Interviewer: We start with a nanobody of 112 residues, and its target is a DUF4907 domain-containing protein from Flavobacterium.

The target sequence is: MTTKINNYYRCIKLYSTIAVLLLLTSSCNTKQTNAPQSTVYRAGSGFGYSISIKGKLLIKQDFIPGIEGNTAFCDSLDAVKVSNCVIDKIKHKQMPGITQQDLDSLKIKTKC

The starting nanobody is: EVQLVESGGGLVQAGGSLRLSCVASGILVSESDMAWYRQPPGNERDWVATIIPSFTNYADSVKGRFTVSRDNAKNTLYLQMNSLEPEDTATYYCWDVDNDIWGQGTLVTVSS

How does it sit on the target?

Designer: It has no reliable placement, so we can't say which residues touch. All the structures and binding effects we discuss are computed predictions, and none is measured. Numbering runs sequentially along each chain, without an antibody scheme. Each mutant is made from, and compared with, the best design so far, which we call the reference.

Interviewer: Take the binder's N57, in the CDR2 loop, with no known partner. If we make N57->L, do we lose affinity?

Designer: Yes, predicted affinity falls. Leucine trades a polar amide for a hydrophobic group of similar size, but the mutant's placement is uncertain too, so no contact explains the loss.

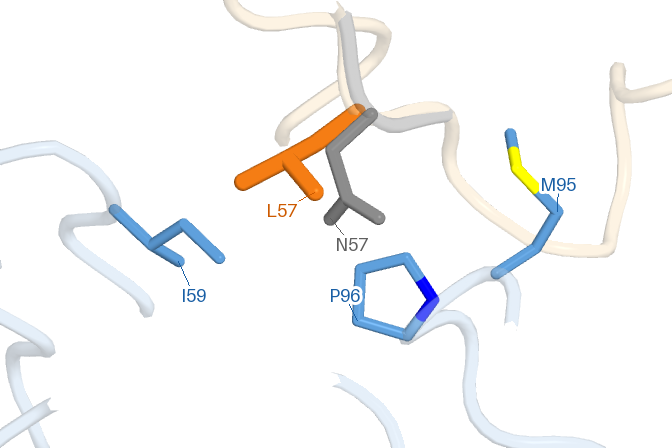
N57->L near target I59, M95 and P96, with the old binder laid onto the new pose; the old side chain is gray, the new one orange and target residues blue. Only one of the repeated predictions is pictured each time, with dashes for its possible hydrogen bonds; a bond that most other predictions lack is treated as absent in the text.

Interviewer: The binder's S32, in CDR1, has no assignable contacts either. Where does S32->R land relative to the reference?

Designer: Below it, in the prediction. A small hydroxyl side chain becomes a long, positive one, and the binder still finds no definite site.

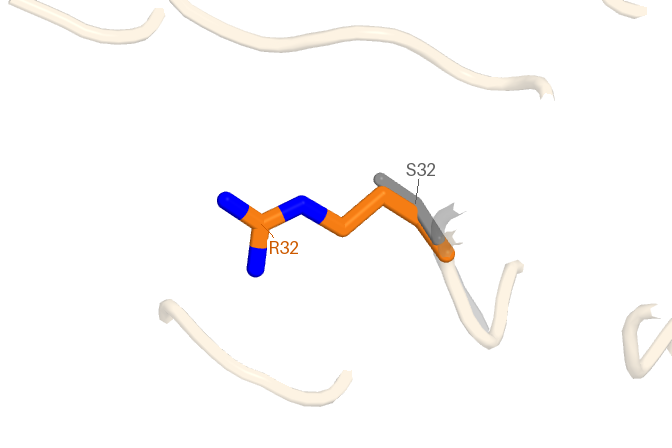
S32->R, with the old binder laid onto the new pose and no target residue near enough to draw.

Interviewer: Back in CDR2, does N57->Q undermine whatever hold the reference has?

Designer: Yes, it is predicted to. Glutamine keeps the amide and sets it one carbon farther out. Reach may matter, though there is no dependable structure to check that against.

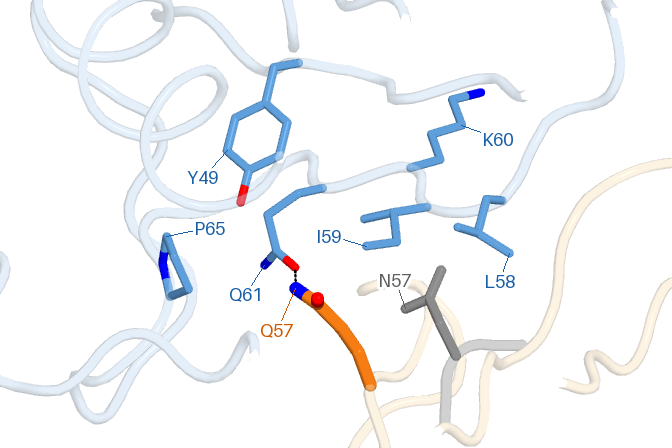
N57->Q, with target residues including L58, I59, K60 and Q61.

Interviewer: The binder's D100 lies in CDR3, its partners unknown. How would D100->N change the interaction?

Designer: It would be expected to weaken it. Asparagine keeps the shape and removes the negative charge, which suggests the charge is useful, but the complex remains unresolved.

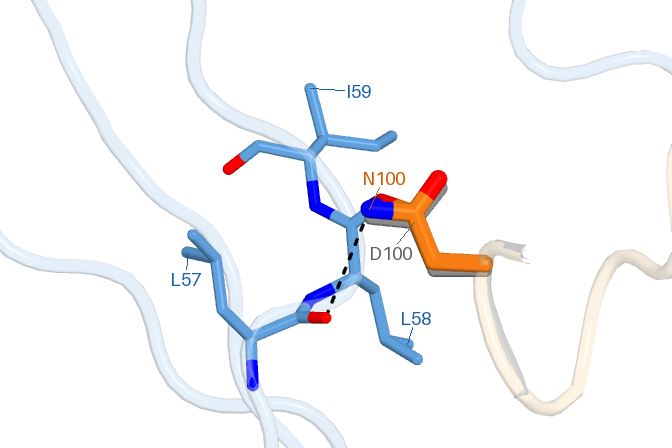
D100->N near target L57, L58 and I59, with the old binder laid onto the new pose.

Interviewer: Another binder aspartate without known partners is D33, in CDR1. Would you expect D33->G to help it engage the target?

Designer: No, I'd expect it to hinder engagement. Glycine removes the charge and loosens the backbone. Either could be costly, and with the binder unplaced I can't separate them.

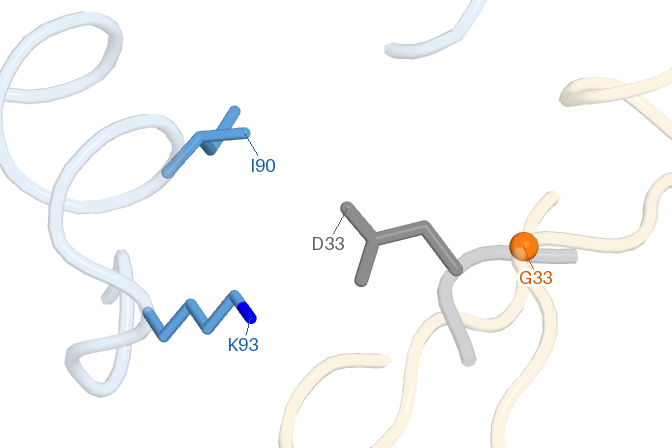
D33->G, with target I90 and K93.

Interviewer: Suppose we put an acid into CDR2. Is N57->E something I'd regret ordering?

Designer: Probably, since predicted binding gets worse. Glutamate adds length and charge without settling the binder anywhere, so the cause stays open.

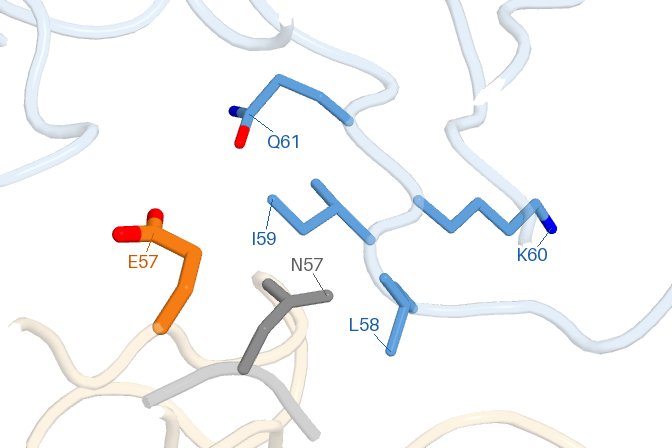
N57->E, with target L58, I59, K60 and Q61.

Interviewer: And if we remove that side chain with N57->G, do we lose affinity?

Designer: Yes, computed affinity drops, again without a trustworthy pose. Leucine, glutamine, glutamate and glycine all trail asparagine, so I infer that a short polar side chain suits this position.

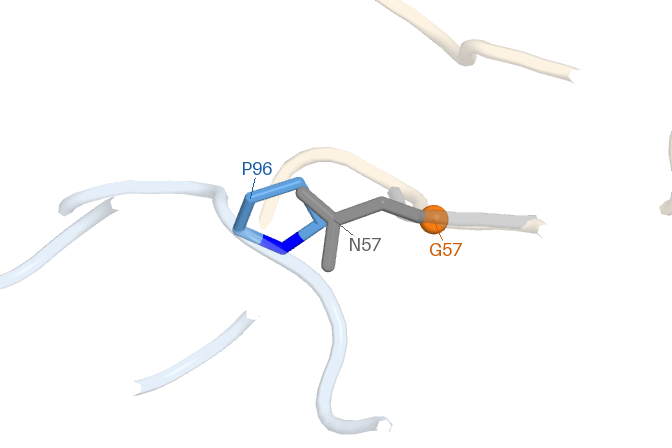
N57->G near target P96, with the old binder laid onto the new pose.

Interviewer: In CDR3, where we still can't assign contacts, D100->E keeps the charge. Where does that mutant land?

Designer: Below the reference in predicted binding, and its position is unclear. Since asparagine also loses, aspartate's charge and short reach may both count.

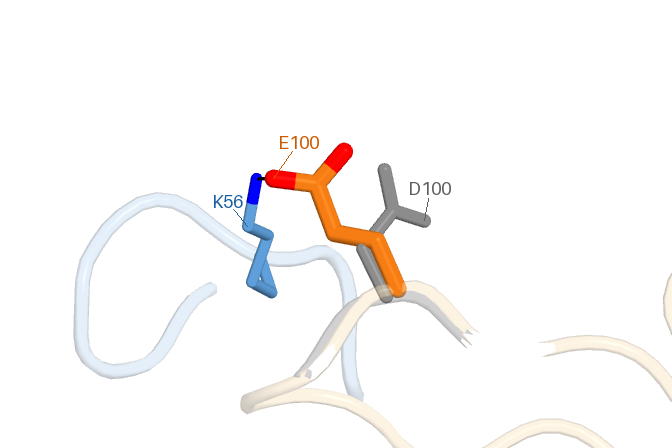
D100->E near target K56, with the old binder laid onto the new pose.

Interviewer: Does the same lengthening in CDR1, D33->E, undermine the reference?

Designer: Yes, modelled binding suffers. There are no reliable contacts to interpret, but negative charge alone seems insufficient here too.

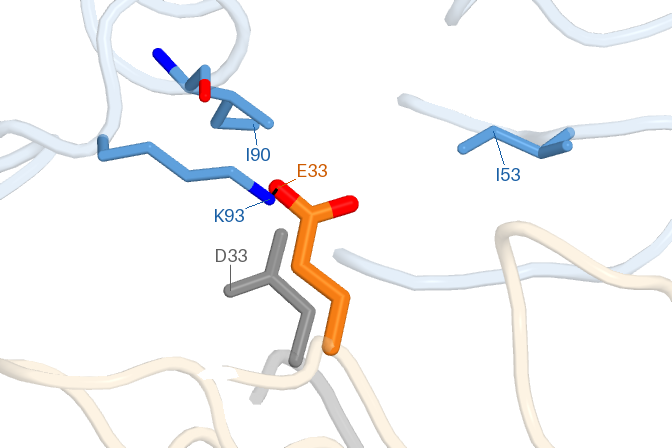
D33->E, with target I53, I90 and K93.

Interviewer: The binder's F55 is an aromatic residue in CDR2, with no established partner. How would F55->V change the interaction?

Designer: The prediction is that it would weaken it. Valine offers less hydrophobic surface, a plausible cause, although the placement stays uncertain. The starting design is still our reference.

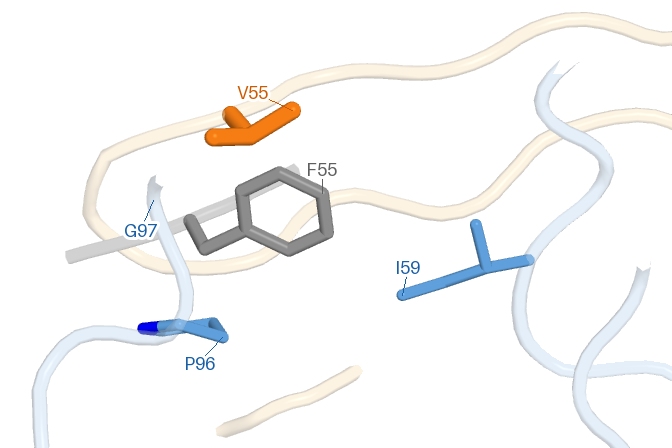
F55->V, with target I59, P96 and G97.

Interviewer: Nearby in CDR2 is I52, its contacts also undefined. Would you expect I52->L to help?

Designer: Yes, it is predicted to help, and the binder now takes a definite position, with its L52 against target I90 and P96. Leucine has the same atoms as isoleucine but branches farther from the backbone, and that shape may fit this hydrophobic patch better. We carry I52->L forward in the new reference.

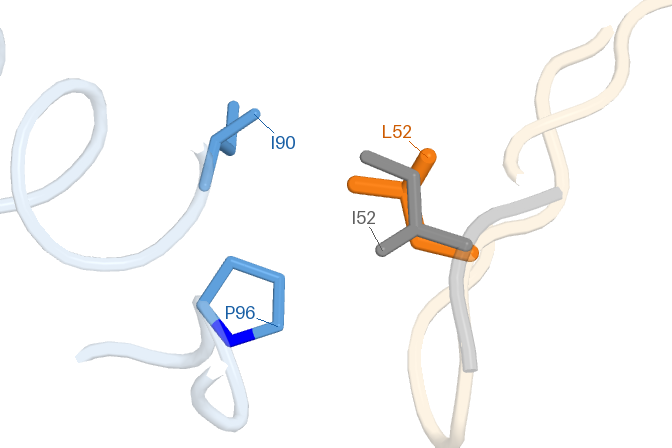
I52->L, with target I90 and P96.

Interviewer: In that pose the binder's T50, in CDR2, rests against target L58 and hydrogen-bonds to its backbone. Would I regret ordering T50->F?

Designer: Probably, because predicted binding gets far worse and the defined pose disappears. Phenylalanine has no hydroxyl to make that bond, and its ring may be too bulky so close to the target strand. We keep threonine.

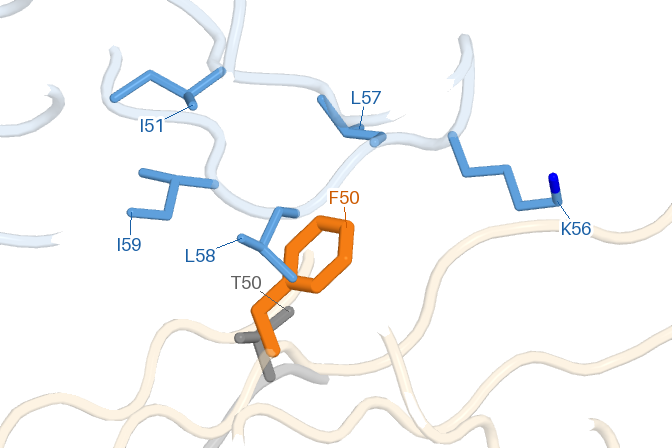
T50->F laid onto the earlier design's pose, with target I51, K56, L57, L58 and I59.

Interviewer: The binder's F55 now lies against target I59 and P96. If we make F55->R, do we lose affinity?

Designer: Yes, predicted affinity falls sharply, and the binder can no longer be placed reliably. Arginine would bring a charge into a hydrophobic contact. Taken with valine's result, that suggests this site favors a side chain that is both large and nonpolar.

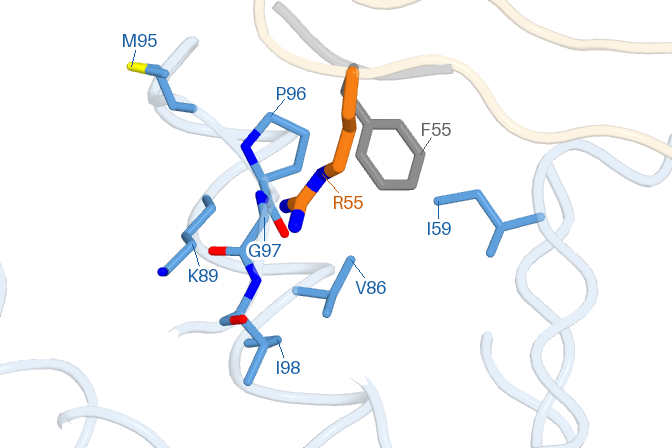
F55->R laid onto the earlier design's pose, with target residues including I59, M95, P96 and G97.

Interviewer: The binder's P53, also in CDR2, only grazes target P96. Where does P53->F land relative to the reference?

Designer: Far above it in predicted binding. The new ring lies along K93, Q94 and M95 in a target loop. Elsewhere, binder F55 gains contact with target M95, binder W95 meets target L58, and binder V97 makes a backbone hydrogen bond to target K54. In exchange, binder S54 leaves target M95, and binder D100 loses its salt bridge to target K54.

The ring probably covers surface that proline can't reach, and removing proline may also let CDR2 adjust. This mutant, carrying I52->L and P53->F, becomes the reference.

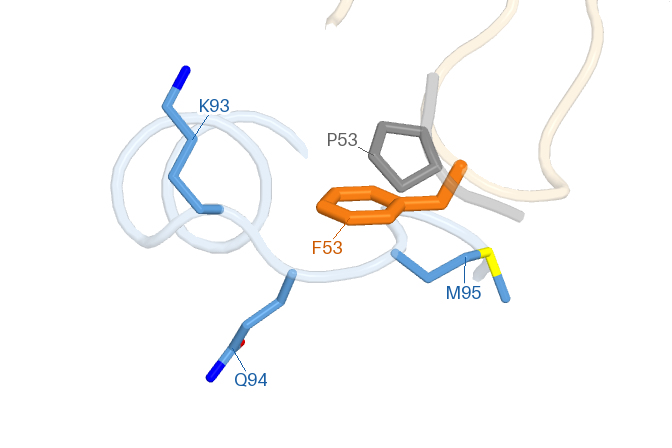
P53->F, with target K93, Q94 and M95.

Interviewer: The binder's D100 still touches target K54. In this setting, does D100->E undermine what the reference does well?

Designer: Yes, and the predicted loss is large. Glutamate keeps the contact and even forms a salt bridge with target K54, but binder V97 loses its backbone hydrogen bond to that lysine. Accommodating the longer acid may pull CDR3 out of position. This replacement loses in both backgrounds, and here it shows that a new salt bridge need not improve the whole interface.

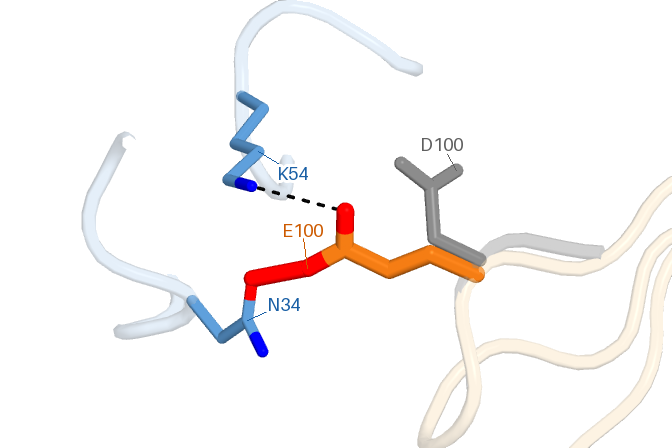
D100->E, with target N34 and K54.

Interviewer: Return to the binder's F53, lying against target K93, Q94 and M95. How would F53->L change the interaction?

Designer: It likely wouldn't, as predicted binding is about the same. Leucine keeps target Q94 and M95 while giving up K93. So neither an aromatic ring nor that lysine contact seems essential at this position, and a sizeable hydrophobic side chain may be enough. The reference keeps phenylalanine.

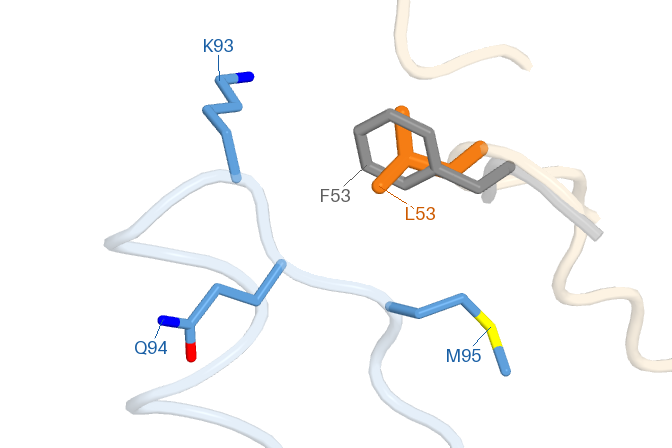
F53->L, with target K93, Q94 and M95.

Interviewer: The binder's F55 now contacts target I59, M95, P96 and G97. Would you expect F55->S to help engagement?

Designer: No, it is predicted to hinder it severely. Serine only brushes target M95 and P96. Over in CDR3, binder V97 and D98 also lose their backbone hydrogen bonds to target K54. I infer that the ring, by spanning the target's strand and loop, helps steady the rest of the interface.

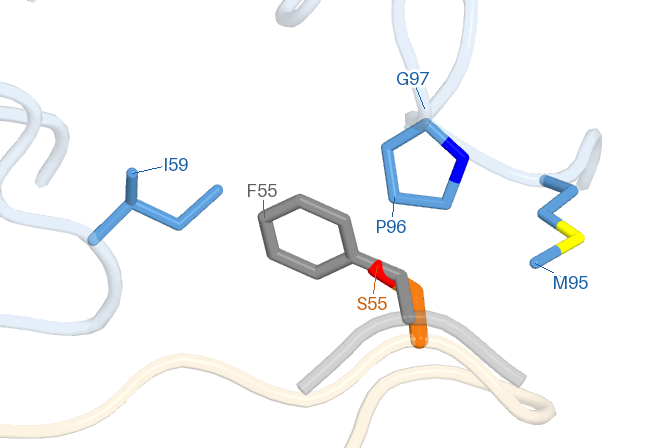
F55->S, with target I59, M95, P96 and G97.

Interviewer: Which design comes out best overall?

Designer: The one with I52->L and P53->F. Its predicted binding is far better than the starting design's, and its interface is modelled with confidence.

Its sequence is: EVQLVESGGGLVQAGGSLRLSCVASGILVSESDMAWYRQPPGNERDWVATILFSFTNYADSVKGRFTVSRDNAKNTLYLQMNSLEPEDTATYYCWDVDNDIWGQGTLVTVSS

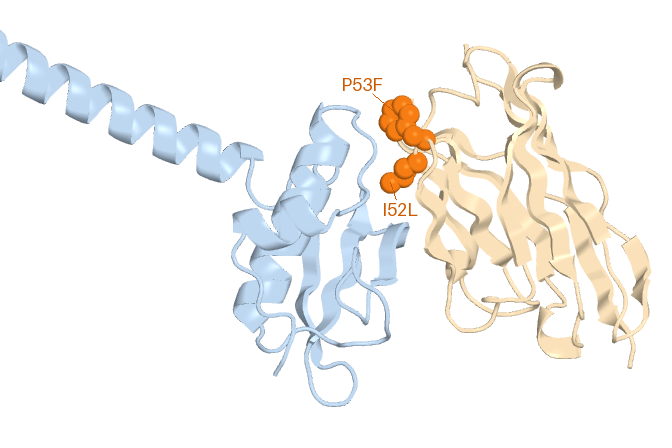
The whole final complex, with the target pale blue, the binder pale orange and the side chains that differ from the start as orange spheres.

Interviewer: So what does this target want from a binder?

Designer: The predictions favor a hydrophobic CDR2 against target I59, the helix residue I90 and the loop from K93 to G97. On the binder, that means leucine at 52, phenylalanine or leucine at 53, and phenylalanine at 55.

Beside that patch, they favor short polar side chains that reach the target strand's backbone: binder T50 hydrogen-bonds to target L58, and binder N57 to target K60. The framework joins in, with Y37 bonding to the backbone of target L57, W47 covering target L57 through K60, and W102 touching target K56. Binder D60 pairs with target K60, though it sits near the like charge of target D62. No mutant tests those framework roles.

Other target lysines meet CDR1 and CDR3. Binder D33 and D98 form salt bridges with target K93, while target K54 touches binder D100 and makes backbone hydrogen bonds with binder V97 and D98. Binder W95 and V97 add hydrophobic contact with target L58.

The predictions argue against a bulky ring at binder position 50, a small or charged residue at 55, and replacing N57, D33 or D100, even with close relatives, although most of the evidence on those last three comes from designs with no settled pose. Above all, they favor filling the hydrophobic patch while keeping the backbone hydrogen bonds intact.